Interviewer: A tyrosine on a target helix marks the site, where several binder side chains gather. The target is NAD(P)H-dependent oxidoreductase subunit E from Chloroflexota: MPLETEARAEIRSLISDLEPDDGKLLDALHRVQHRYGYLSNEALEVIAEHLKMFPSHVYGAASFYDEYRFDPPASTTIRWCSGPACRLENSNGIRDAMLAVFDLKELGDRTNDNQVEMINGQCNGACELAPLIWIEKQIEHKRDVVGKLSVTKAIELARAISNGEYIEEGHETAF

The starting design is a 73-residue minibinder: GARRTIRTFRRYIRMARRKGDRELERMIKEGLILHQMYWRRLKRAESWHDKRRAQKLMYFLAKQLDVTREMLQ

Predicted complex (target, then binder):
């Protein structure tokens, strides 16, 4: 048997009080993702061991739910606002323009160098800034909002981010 | 990597067959089919998300082989 690492021991302790059956899968996933921000391969293996499930089944089932993340966040997360006010102001055009500059196929995708990801966000009530996006640096706990975007401005912004030329004006947030 | 894993699946299928364990044999065959399917998807994937999902599924199917090896002993 492989030696127990500190990481595996911590993961096991988070879920040790759950009954060892597959009915506890979502509880286990929630606890681990809450603790670490994502579900590593090792975490899913420990969950599988505890719940007496095949590892492939754990990942397959977990990946059905959009809320679970299986990799650390990219260096920069672009959160696109899907709210109604933004949609009335052509937020879909903003989304498509930025995806094209980053060479991404869809929301949830990220660049191969792991520097930029784009994800879907919900409206935060900042509708006076529509159409807007959020630019997040997850490791630094920072978030900027950039509003009143046009397709032209979105292209310029995406290029600046890609080139490392974006200058942050954001505020530190606890998220 | 993938050719070696496919050979391992096939070897384990033969071992299960020799033991007469039809349920285990079927399970290993299904795993092989899925592994080959995701291998083909990985080769054609264009987005990071599609590549990563295929990689993850292949990884966890291979880890299932470790459990299967124990069941064959």
């Amino acid at each position: 048997m492989p030696l127990e690492t500190e990481a595996r021991a911590e993961i096991r302790s988070l879920i040790s009080d759950l009954e060892p059956d597959d009915g506890k899968l979502l509880d286990a996933l929630h606890r681990v993702q809450h603790r670490y921000g994502y579900l590593s391969n090792e975490a899913l293996e420990v969950i599988a061991e505890h719940l007496k499930m095949f590892p492939s089944h754990v990942y397959g089932a977990a990946s059905f739910y959009d809320e679970y993340r299986f990799d650390p966040p990219a260096s920069t997360t672009i959160r696109w606002c899907s709210g109604p006010a933004c949609r009335l102001e052509n937020s879909n055009g903003i989304r498509d323009a930025m995806l094209a500059v980053f060479d991404l196929k869809e929301l949830g995708d990220r660049t191969n160098d792991n520097q930029v990801e784009m994800i879907n966000g919900q409206c935060n009530g900042a509708c006076e800034l529509a159409p807007l996006i959020w630019i997040e640096k997850q490791i630094e706990h920072k978030r900027d909002v950039v509003g009143k975007l046009s397709v032209t401005k979105a292209i310029e912004l995406a290029r600046a981010i890609s080139n490392g030329e974006y200058i942050e004006e954001g505020h530190e947030t606890a998220f | 990597g993938a050719r070696r894993t496919i050979r391992t699946f096939r070897r384990y299928i033969r071992m299960a067959r020799r033991k007469g364990d039809r349920e285990l044999e079927r399970m290993i065959k299904e795993g092989l089919i899925l592994h080959q399917m995701y291998w083909r998807r990985l080769k054609r994937a264009e987005s990071w998300h599609d590549k990563r999902r295929a990689q993850k599924l292949m990884y966890f199917l291979a880890k299932q082989l470790d459990v299967t090896r124990e069941m064959l002993q």

Designer: Every structure and binding change here is a computed prediction, with no measurement behind it.

Interviewer: Is R to T at binder position 53 harmful or helpful to the complex?

Designer: Very harmful, by prediction. R53, on the binder's third helix, hydrogen-bonds to target S63. Threonine may be too short to reach it, and the variant has no reliable binding pose.

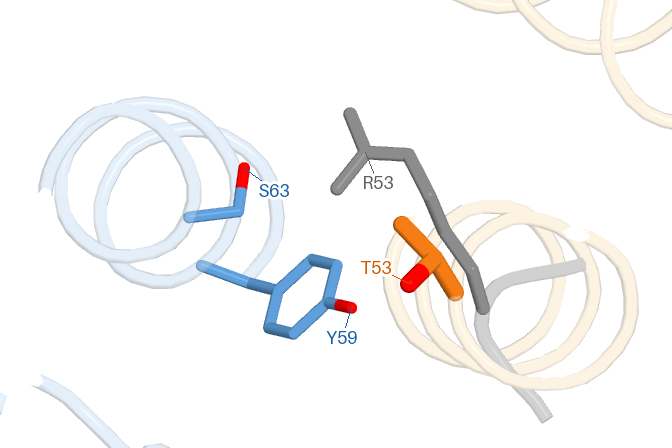
R to T at position 53 near target Y59 and S63, with the old side chain gray, the new one orange and target residues blue. These views use one predicted model apiece and draw its polar contacts as dashes; only those that persist from model to model count as bonds in the text.

Interviewer: Would K to Y at position 56 make the binder better?

Designer: Probably not; predicted binding looks far worse. K56 forms a salt bridge with target D71, hydrogen-bonds to target N41 and the F70 backbone, and lies against target Y59 and F70. A bulky, neutral ring presumably cannot do all that, and the docking becomes uncertain.

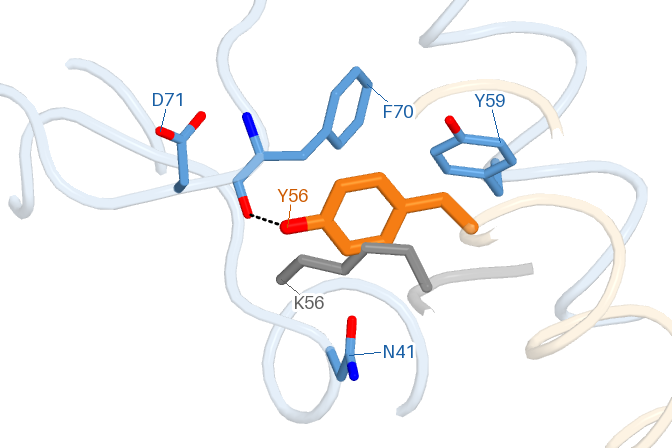
K to Y at position 56, with target N41, Y59, F70 and D71.

Interviewer: Should K to L at position 51 go into the affinity-maturation round?

Designer: No; it seems to undermine modelled binding severely, leaving no convincing complex. K51 only grazes target N112, so its contacts don't explain the loss.

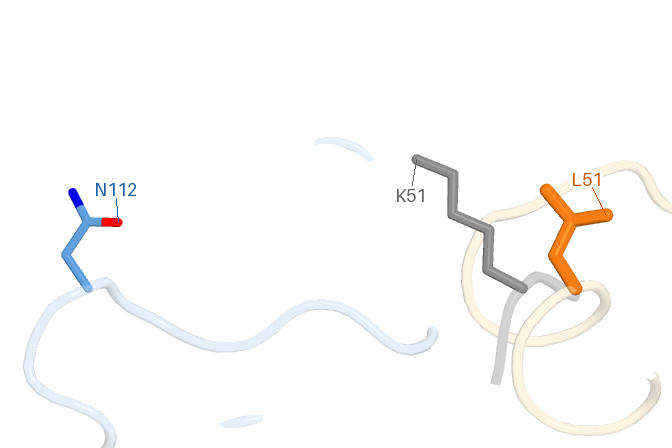
K to L at position 51, with target N112.

Interviewer: Does Q to L at position 64 harm or help?

Designer: It is predicted to harm greatly. Q64 rests against target F54 and hydrogen-bonds to target S56. Leucine cannot make that bond, which may be why the binder's placement becomes doubtful.

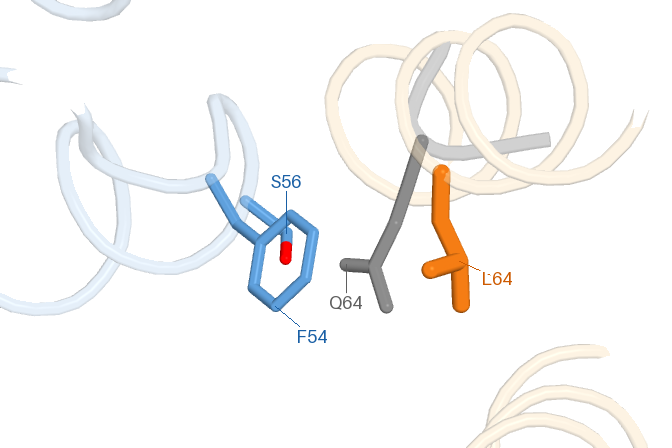
Q to L at position 64, overlaid on the earlier pose, with target F54 and S56.

Interviewer: Would K to E at position 56 improve things?

Designer: Probably not; the prediction is far worse, with no trustworthy pose. The substitution puts a negative charge where lysine pairs with target D71, probably turning attraction into repulsion.

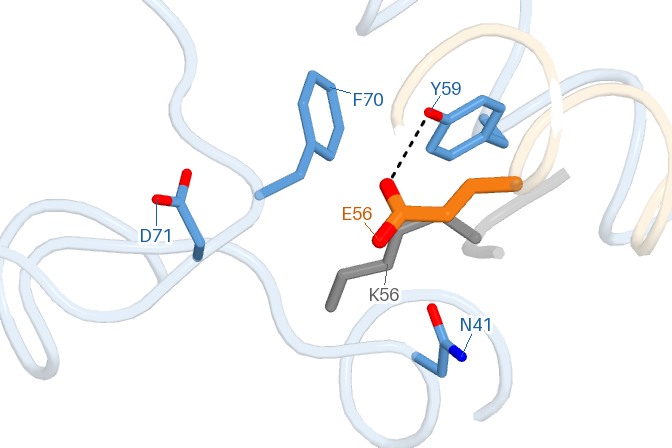
K to E at position 56, with target N41, Y59, F70 and D71.

Interviewer: Does L to H at position 57 belong in the maturation round?

Designer: Yes; it seems to boost predicted binding, and this variant replaces the start as the incumbent. Like leucine, histidine leans on target Y59, and its polar ring may suit tyrosine better. Elsewhere, binder H49 gains contact with target G108, and binder K63 with target E45.

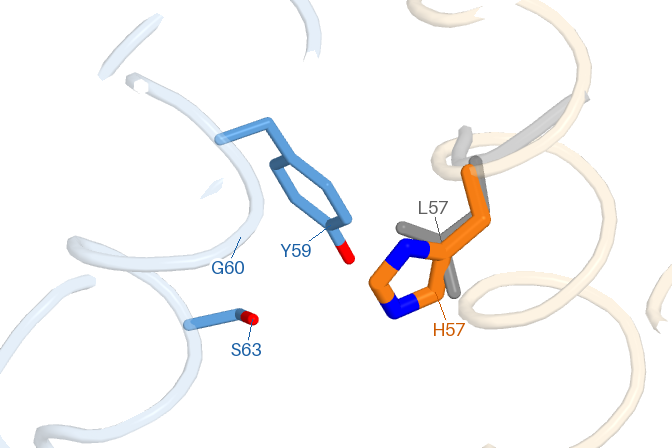
L to H at position 57, with target Y59, G60 and S63.

Interviewer: Against that incumbent, is R to K at position 52 harmful or helpful?

Designer: Very harmful, as modelled. Lysine keeps the salt bridge to target D71 but loses arginine's packing there. Binder W48 also loses its contacts with target D71, D109 and R110, suggesting that arginine's shape supports this whole patch.

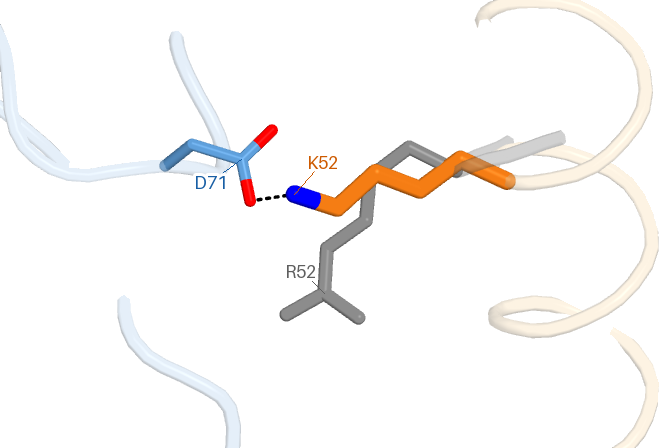
R to K at position 52, with target D71.

Interviewer: Would W to S at position 48 make a better binder?

Designer: Probably not; computed binding looks far weaker. W48 covers target D71 and R110, and its backbone hydrogen-bonds to target D109. Serine merely brushes target E106 and D109, while binder H49 loses hold of target G108 and D109. The large ring probably anchors this end of the helix.

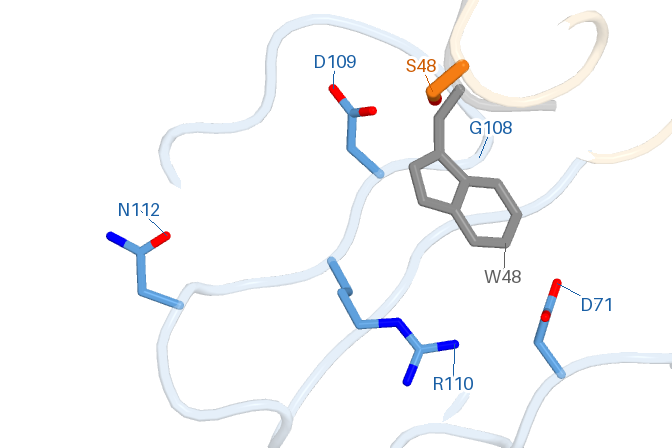
W to S at position 48, with target D71, G108, D109, R110 and N112.

Interviewer: Should K to R at position 56 go forward?

Designer: No; it seems to weaken predicted binding sharply. Arginine keeps lysine's contacts except the hydrogen bond to target N41, but binder W48 loses its contacts with target D71, D109 and R110. Taken with tyrosine and glutamate, this suggests lysine's size matters alongside its charge.

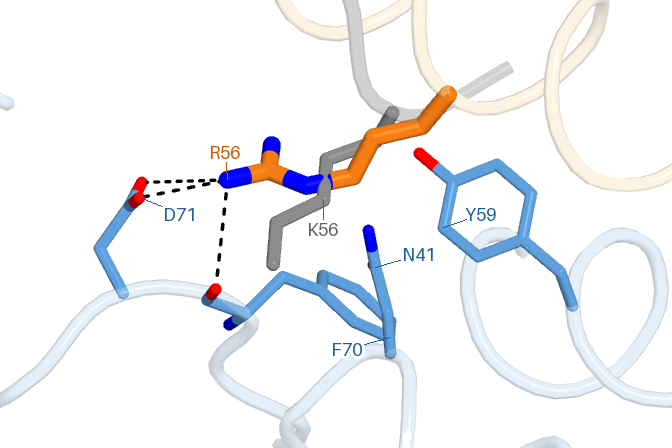
K to R at position 56, with target N41, Y59, F70 and D71.

Interviewer: Is L to E at position 61 harmful or helpful?

Designer: Very harmful in the prediction, which offers no dependable pose. L61 sits against target S56, and a charge there may be costly to shield from water.

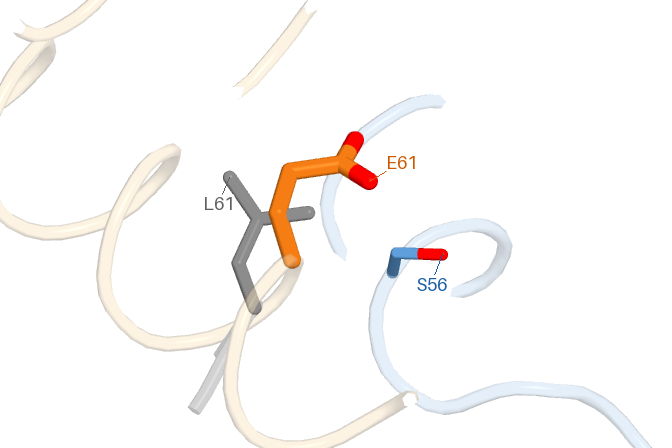
L to E at position 61, with target S56.

Interviewer: Would K to G at position 63 improve the binder?

Designer: Probably not; modelled binding looks far worse, and the docking is unclear. K63 touches target P55 and E45, forming a salt bridge with the latter. Glycine removes that side chain and may also loosen the helix.

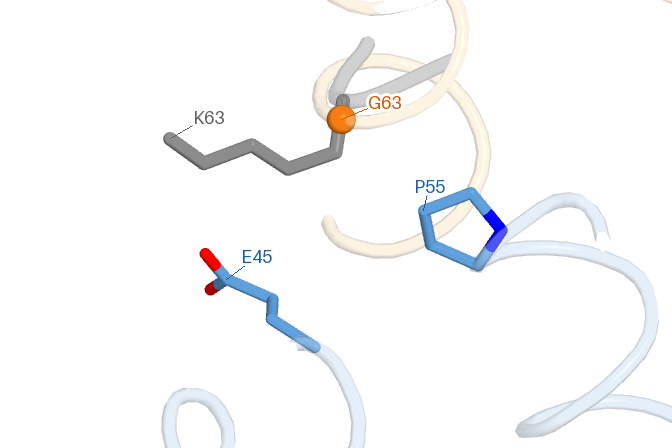
K to G at position 63, overlaid on the earlier pose, with target E45 and P55.

Interviewer: Should D to R at position 50 enter the maturation round?

Designer: Yes; it seems to strengthen predicted binding, so it joins H57 in the incumbent. D50 sits near the similarly negative E106 in a target loop. Arginine lies against that glutamate and forms a salt bridge, plausibly replacing repulsion with attraction. Target E106 also gains a hydrogen bond with binder S47 and contact with binder H49.

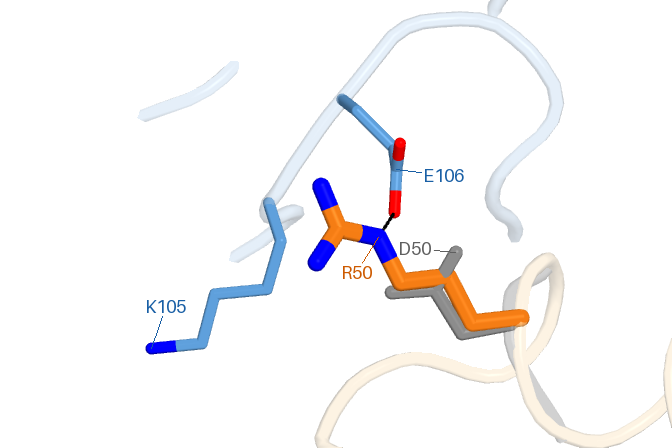
D to R at position 50, with target K105 and E106.

Interviewer: Is Q to D at position 64 harmful or helpful?

Designer: Helpful, by prediction, and the incumbent takes it too. Aspartate keeps the contact with target F54 and the hydrogen bond to target S56, while also nestling against that serine and bonding to its backbone. Binder T68 now meets target F54. Given leucine's result, a short hydrogen-bond acceptor seems to suit this spot.

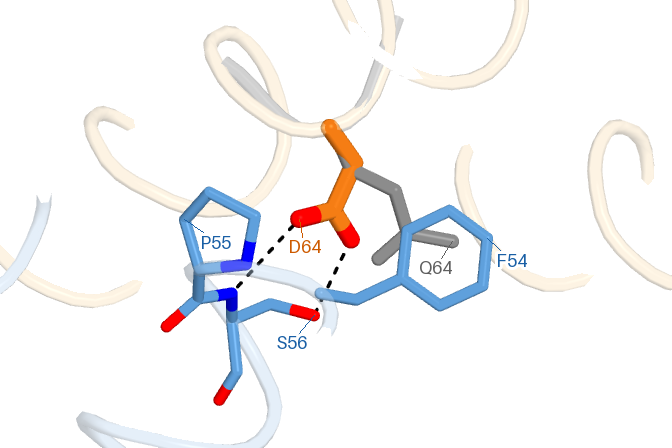
Q to D at position 64, with target F54, P55 and S56.

Interviewer: Would H to N at position 49 make the binder better?

Designer: Probably not; predicted binding looks about unchanged, so the incumbent stays. Both residues touch target G108 and D109, with a backbone hydrogen bond to the latter. Asparagine trades packing against target E106 for a hydrogen bond, while binder R50 loses its packing there. These changes may cancel.

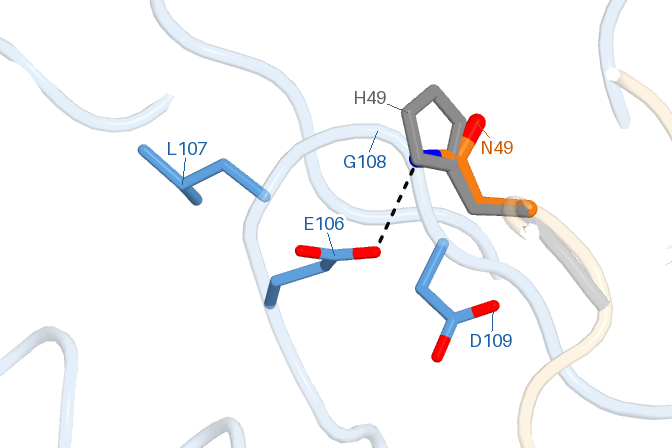
H to N at position 49, with target E106, L107, G108 and D109.

Interviewer: Should Q to K at position 55 go into the maturation round?

Designer: Optional; computed binding seems unaffected, and the incumbent keeps glutamine. Neither side chain makes lasting contact with the target.

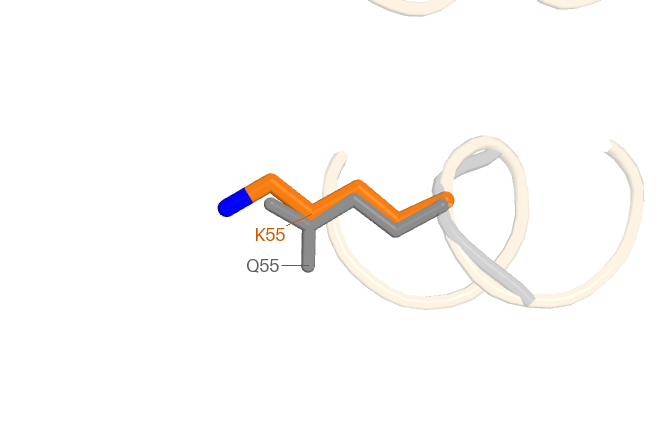
Q to K at position 55, with no target residue close enough to draw.

Interviewer: Which design comes out best overall?

Designer: The one combining L to H at position 57, D to R at position 50 and Q to D at position 64. It is predicted to bind far better than the start, with a confidently modelled interface: GARRTIRTFRRYIRMARRKGDRELERMIKEGLILHQMYWRRLKRAESWHRKRRAQKHMYFLAKDLDVTREMLQ

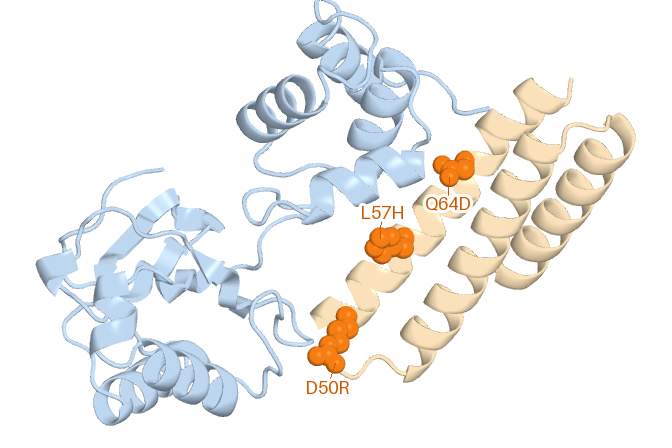
The final complex, with the target pale blue, the binder pale orange and side chains that differ from the start as orange spheres.

Interviewer: What does this target want from a binder?

Designer: The predictions favor a helix that meets the target's acids with positive side chains: binder R50 at target E106, binder R52 and K56 at target D71, and binder K63 near target E45. They favor a large ring at binder position 48, histidine at 57 against target Y59, and leucine at 61 and aspartate at 64 beside target S56. Binder F60 also sits centrally, though no variant tests it.

On the binder, position 49 tolerates asparagine and 55 tolerates lysine. The predictions argue against acids at 50, 56 or 61, leucine at 51 or 64, and small replacements at 48, 53 or 63. Even exchanging lysine and arginine at 52 or 56 is disfavored: around target D71, shape appears to matter along with charge.